Designing a minibinder against a winged helix-turn-helix protein

The target is a winged helix-turn-helix domain-containing protein from Halomonadaceae, and the sequence used may be just one domain of it. Its binding site spans helices and loops and mixes charged, polar and hydrophobic residues.

Target sequence: VATLDGTVLELPRRELRLLEGLLLHAGNIAPREMLEGRVFSFGDVGSNALEVYVSRLRKRLQGSCLRIRTFRGLGYRLEEVPG

Starting minibinder, 94 residues: PSLNEAFRILVEIVRRDEDGWDEAGDIFYDFLEDLENGEGEEAEEESEADREFRRALRNYMRNWRREMRRDPRRARRRFRAFMDDLIEDVEELQ

The binder meets the site with its third and fourth helices. Helix 3 runs along the target from V45 to Q62, while helix 4 and the tail reach from target D44 across V52 and Y53 to R14 and P12. Every structure and every effect on binding described here is computed rather than measured. Each mutant is made from, and compared with, the best design so far, called the incumbent.

The first mutant is S47G/A56S/Y60D/E67S. Binder Y60 hydrogen bonds to the backbone of target V45 and rests on target G46, N48 and A49, while binder A56 lies against target E51 and V52. The other two positions only graze the target. By the model, this mutant is less likely to bind, and it has no reliable pose. Losing the tyrosine ring is a plausible cause, though the four replacements cannot be separated.

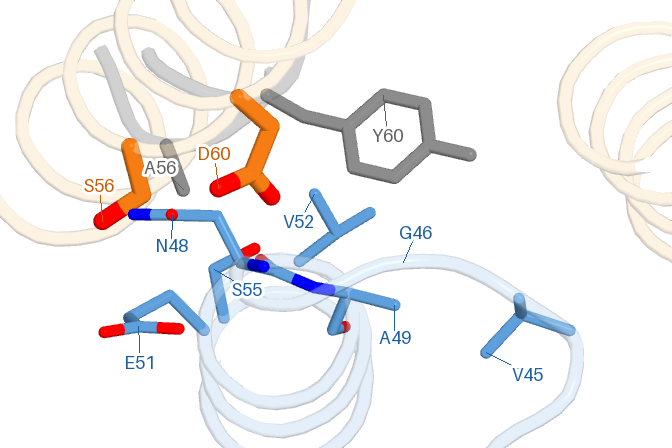
Y60D and A56S overlaid on the incumbent's pose near target V45, N48 and V52, with old side chains gray, new ones orange and target residues blue. Only one of the repeated predictions is pictured each time, with dashes for its possible hydrogen bonds; the text counts only contacts that most of the models share.

In D50Y/L93D, the binder's original aspartate forms a salt bridge with target K59, and its tail leucine lies against target E10 and P12. The pair is predicted to be harmful. No dependable complex emerges, perhaps because one replacement removes a charge pair and the other brings an acid toward target E10.

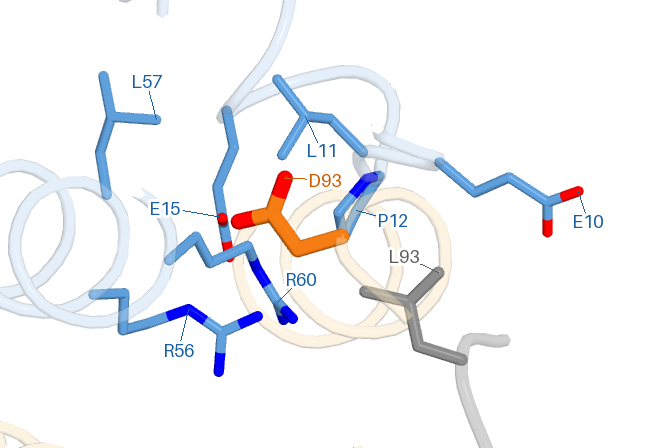
L93D overlaid on the incumbent's pose near target E10, L11 and P12.

R78L/D89W/V90W alters helix 4. Binder R78 lies along the target loop from D44 to G46, binder D89 touches target P12 and hydrogen bonds to target Y53, and binder V90 brushes target R56. The mutant is inferior by the score and cannot be placed with confidence. Two adjacent tryptophans may be too bulky for this partly polar patch.

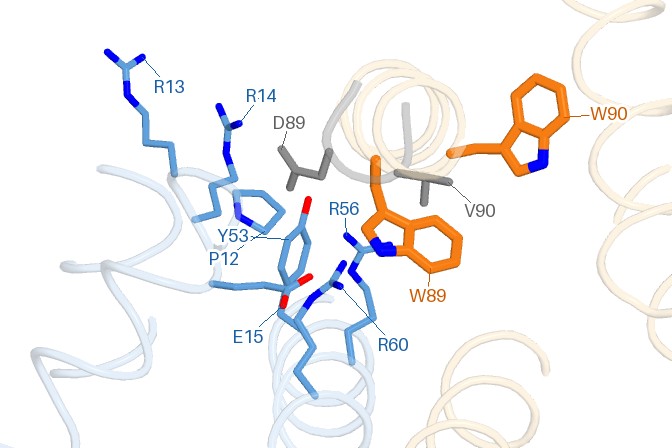
D89W and V90W overlaid on the incumbent's pose near target P12, R14, Y53 and R56.

A81R replaces a helix 4 alanine that scarcely reaches target V45. The modelled interface improves, and this mutant becomes the incumbent. The arginine rests against target V45, although binder Y60 loses contact with target G46. The longer side chain probably spans a gap that a methyl group leaves open.

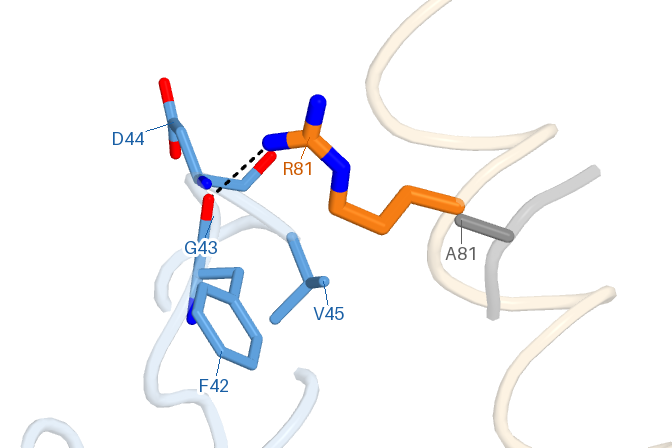
A81R beside target G43, D44 and V45.

Next comes E52Y/F82Y/V90D. Binder E52 touches target S55 and pairs with target R58, binder F82 sits on target A49 and V52, and binder V90 is at the edge of target R56. The modelled interaction gets much weaker, leaving no trustworthy pose. A lost salt bridge and a hydroxyl pushed into a hydrophobic contact are both possible reasons.

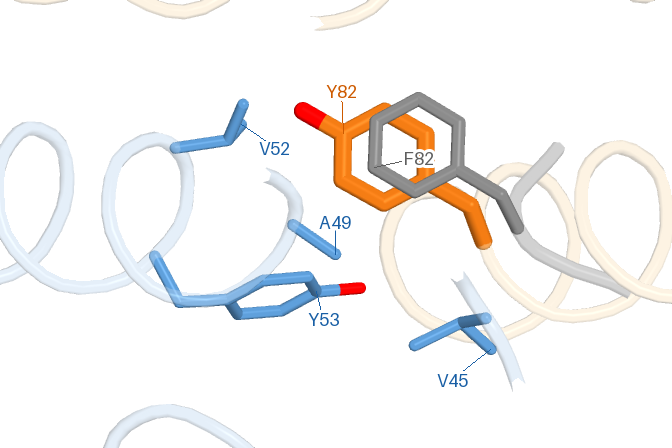
F82Y overlaid on the incumbent's pose near target V45, A49, V52 and Y53.

E52D/L57M/L86F/D89Q involves the same partner of target R58, along with binder L57 on target V52 and binder L86 on target Y53 and R56. In the incumbent, binder D89 bonds to both R14 and Y53 of the target. This mutant is far less likely to bind, by the model, and its placement is uncertain. Neutralizing position 89 and crowding position 86 could each contribute.

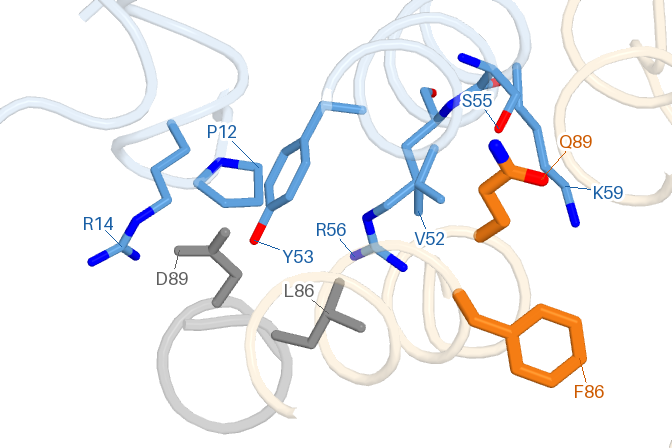
D89Q and L86F overlaid on the incumbent's pose near target R14, Y53 and R56.

G25A/A49E changes a helix 2 glycine with no lasting target contact and a helix 3 alanine that touches target K59 and Q62. It is predicted to be harmless but no real help, so the incumbent stays. The glutamate also reaches target R58, and binder Y60 regains target G46. Extra contacts evidently need not make a better design.

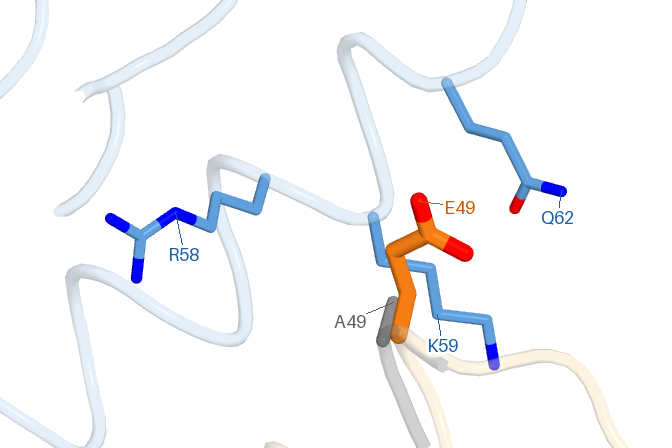
A49E beside target R58, K59 and Q62.

In F53M/D89E, the binder's phenylalanine lies across target V52, S55 and R56, and its aspartate bonds to target R14 and Y53. The modelled interface deteriorates, with no convincing pose. Both replacements look conservative, which suggests that ring shape at 53, side-chain length at 89, or both may matter.

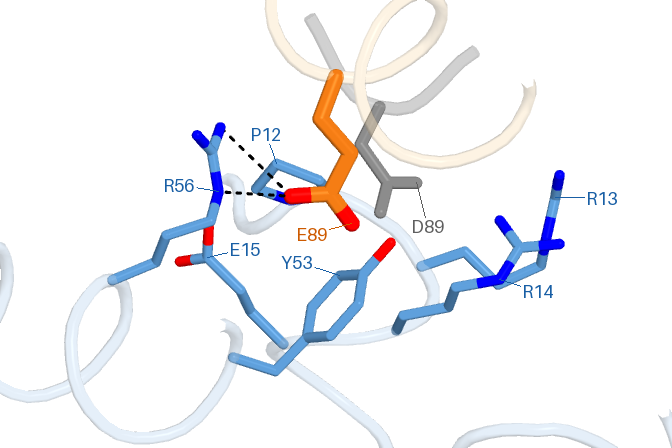
D89E near target P12, R14 and Y53.

D50A/Y60R replaces the binder's salt-bridge partner for target K59 and the tyrosine bonded to the backbone of target V45. By the score it is far inferior, and no reliable complex is found. Every mutant that alters either position fares worse, so both original residues probably matter, though neither is tested alone.

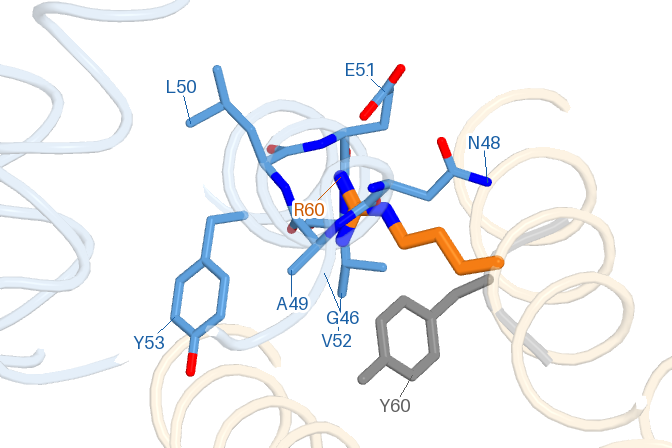
Y60R overlaid on the incumbent's pose near target G46, N48 and A49.

N59R/V90I starts from a binder asparagine joined to target N48 by a backbone hydrogen bond and a valine that skims target R56. The replacements are predicted to be helpful and are carried forward. Binder R59 forms a salt bridge with target E51, while binder I90 still only skims its neighbor. Among other shifts, binder F82 gains target V45 and binder Y60 gains target G46. The new charge pair is the likelier explanation, but it is not isolated.

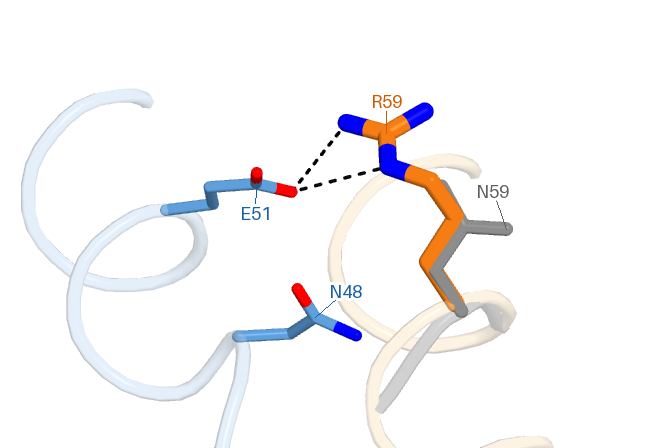
N59R beside target N48 and E51.

L10F changes a helix 1 leucine that has no regular contact with the target. The modelled interaction becomes much weaker, and the binder has no settled pose. Interface contacts do not explain this; the larger ring may disturb the binder's own fold.

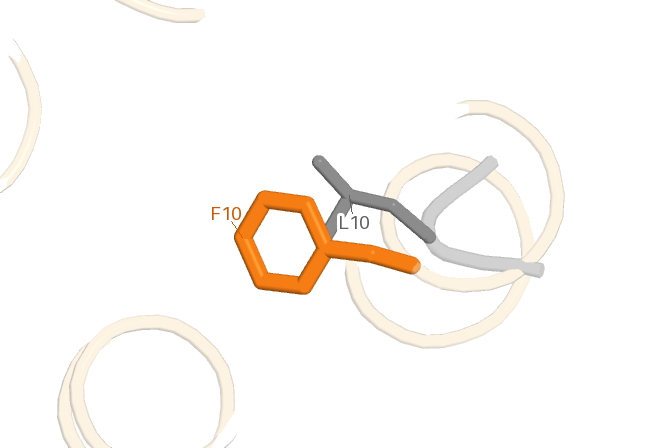
L10F overlaid on the incumbent's pose, with no target residue close enough to draw.

E52D, now on its own, shortens the binder acid that touches target S55 and pairs with target R58. It is predicted to be harmful. The salt bridge survives but the contact with target S55 goes, so glutamate's extra reach seems useful in this design.

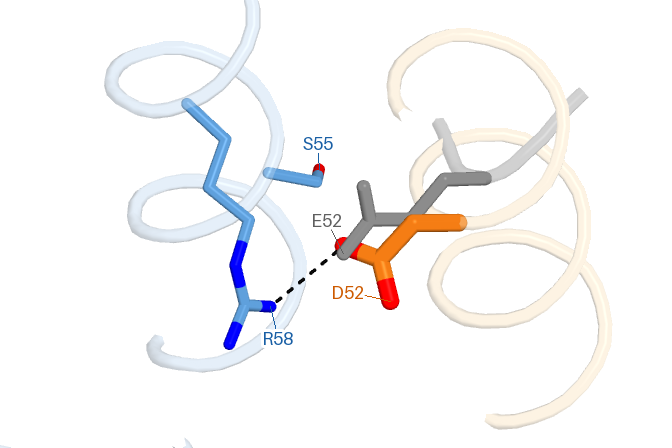
E52D beside target S55 and R58.

In L3F/A49E/D85L, binder L3 makes no consistent target contact, binder A49 touches target K59, and binder D85 holds target R14 through a salt bridge and a backbone hydrogen bond. The modelled interface improves greatly, giving a new incumbent. Binder L85 lies against target R14 and makes a backbone hydrogen bond to target Y53, against which binder D89 now also nestles. Since A49E made little difference in an earlier mutant and binder F3 has no steady partner, D85L is the leading candidate, though unproven. A leucine against the hydrocarbon stem of an arginine may be worth more here than a charge pair.

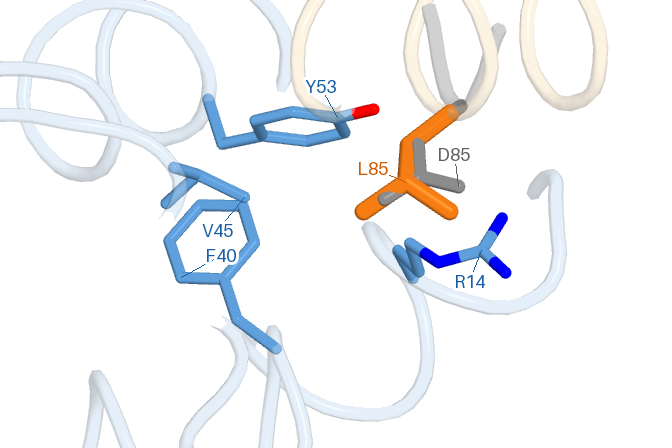
D85L among target R14, F40, V45 and Y53.

V14L/G25A/I27R/E52D combines three positions in helices 1 and 2 that lack stable target contacts with the glutamate facing target S55 and R58. The mutant is superior by the score, and all four replacements are kept. Binder D52 retains both partners, and new contacts join binder F82, L86 and I90 to target F40, V52 and R56, respectively. Because E52D alone was unfavorable in an earlier incumbent, the gain may come from the other replacements adjusting how the helices sit.

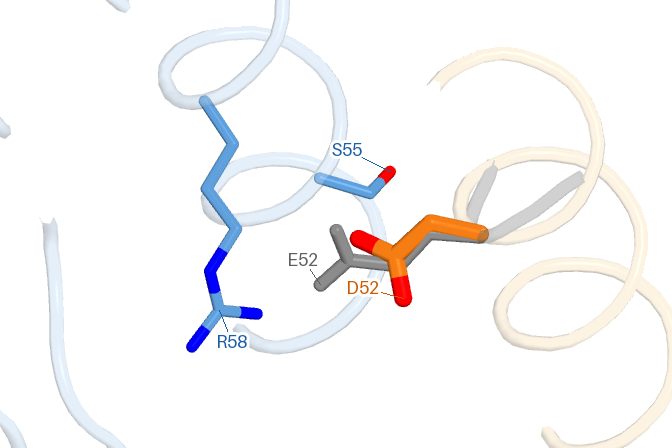
E52D facing target S55 and R58.

E49L/E88G/E92I/L93I mostly concerns the binder's C-terminal end. There E88 pairs with target R13 and R14, E92 touches target P12 and bonds to the backbone of target R13, and L93 covers target E10 to P12. Binder E49 meets target K59 and Q62. The modelled interaction gets weaker. Binder L49 keeps only target Q62, and the other three positions lose their hold, suggesting that the acids help fasten the tail to this basic patch.

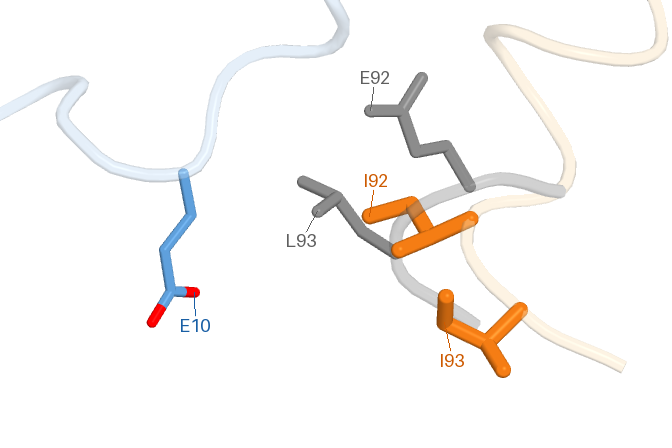
L93I and E92I near target E10, with the old binder overlaid on the new pose.

L14V/E49A/R81A restores three starting residues. Binder L14 has no persistent target contact, binder E49 touches target K59 and Q62, and binder R81 rests on target V45. By the model, binding is about as likely as before, and the incumbent is retained. Both alanines make less contact, and binder F82 and L86 lose target F40 and V52, respectively. The contacts do not explain this tolerance, but binder R81 appears dispensable here despite its earlier benefit.

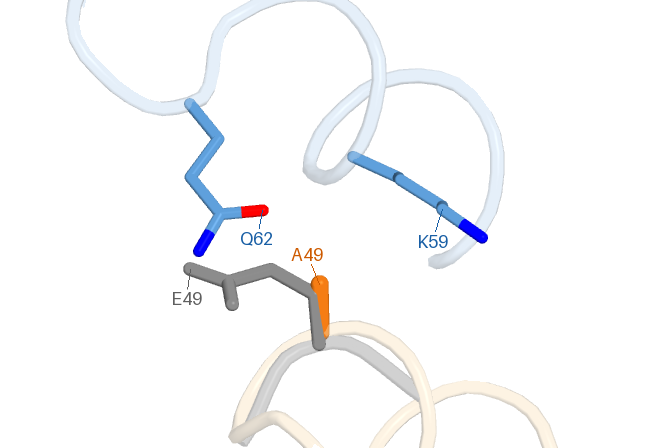
E49A beside target K59 and Q62.

In D52T/L57W/R81L/E92R, binder D52 pairs with target R58, binder L57 now only grazes target V52, binder R81 touches target V45, and binder E92 bonds to the backbone of target R13. The modelled interface deteriorates sharply. Although binder L81 spreads over target G43 to V45, the tryptophan gains no contact, the threonine loses the salt bridge, and binder R92 puts a positive charge near target R13. The last two effects are plausible causes.

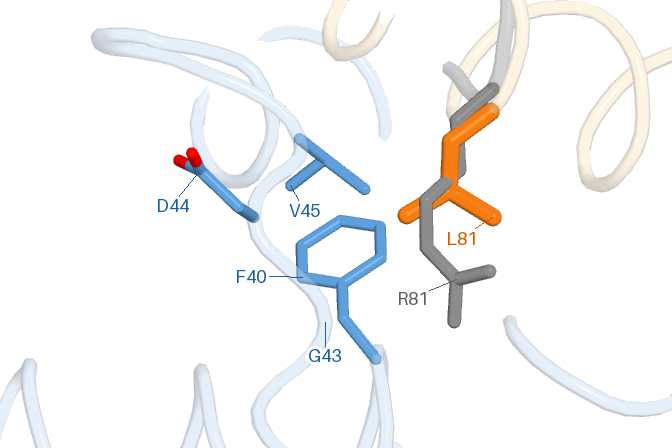
R81L near target F40, G43, D44 and V45.

N4D/E42G changes a helix 1 residue and a loop residue of the binder, neither in sustained contact with the target. The pair is predicted to be neutral and is not adopted. The new residues also stay off the interface, which fits the outcome.

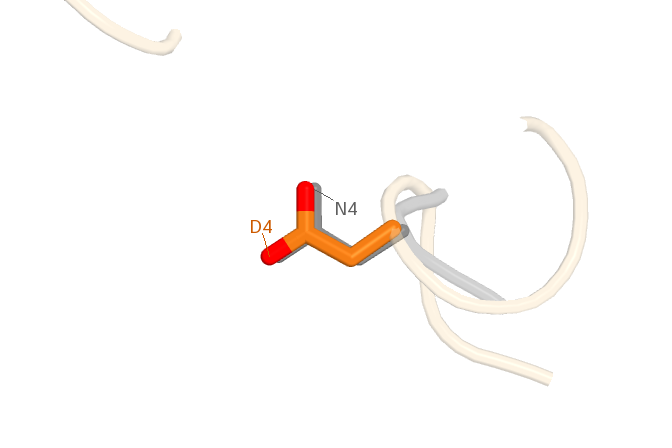
N4D, with no target residue close enough to draw.

The best design overall is the incumbent established by V14L/G25A/I27R/E52D. Relative to the start it carries L3F/V14L/G25A/I27R/A49E/E52D/N59R/A81R/D85L/V90I. It is far more likely to bind, by the model, and its interface is predicted with confidence.

Final sequence: PSFNEAFRILVEILRRDEDGWDEAADRFYDFLEDLENGEGEEAEEESEEDRDFRRALRRYMRNWRREMRRDPRRARRRFRRFMDLLIEDIEELQ

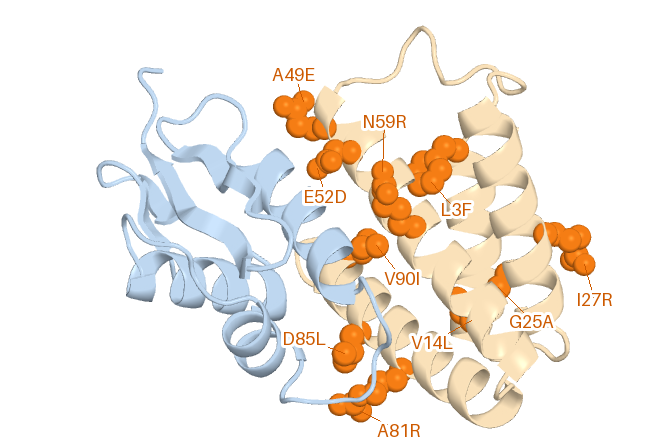
The final complex, with the target pale blue, the binder pale orange and side chains that differ from the start as orange spheres.

Against this target, the predictions favor a hydrophobic center. Binder F53, F82 and L86 cover the surface around target V52 and Y53, a small binder A56 fits beside target V52, and leucine at binder position 85 lies against target R14. Tyrosine at binder position 60 supplies both a ring for target G46 to A49 and a hydrogen bond to the backbone of target V45.

Around that center, the predictions favor complementary charges. Acids at binder positions 50 and 52 meet target K59 and R58, acids at 88, 89 and 92 face target P12 to R14, and binder L93 holds the tail alongside. Arginines at binder positions 74 and 78 pair with target D44, and one at 59 pairs with target E51. Binder positions 49 and 81 seem more forgiving. The modelled results argue against a bulky ring at binder position 10 and, with the caution due to combined replacements, against removing the aromatics at 53 and 60, adding bulk or polarity at 82 and 86, replacing D89, stripping the acids that face the target's basic residues at 50, 52 and 88, or placing a positive charge beside target R13.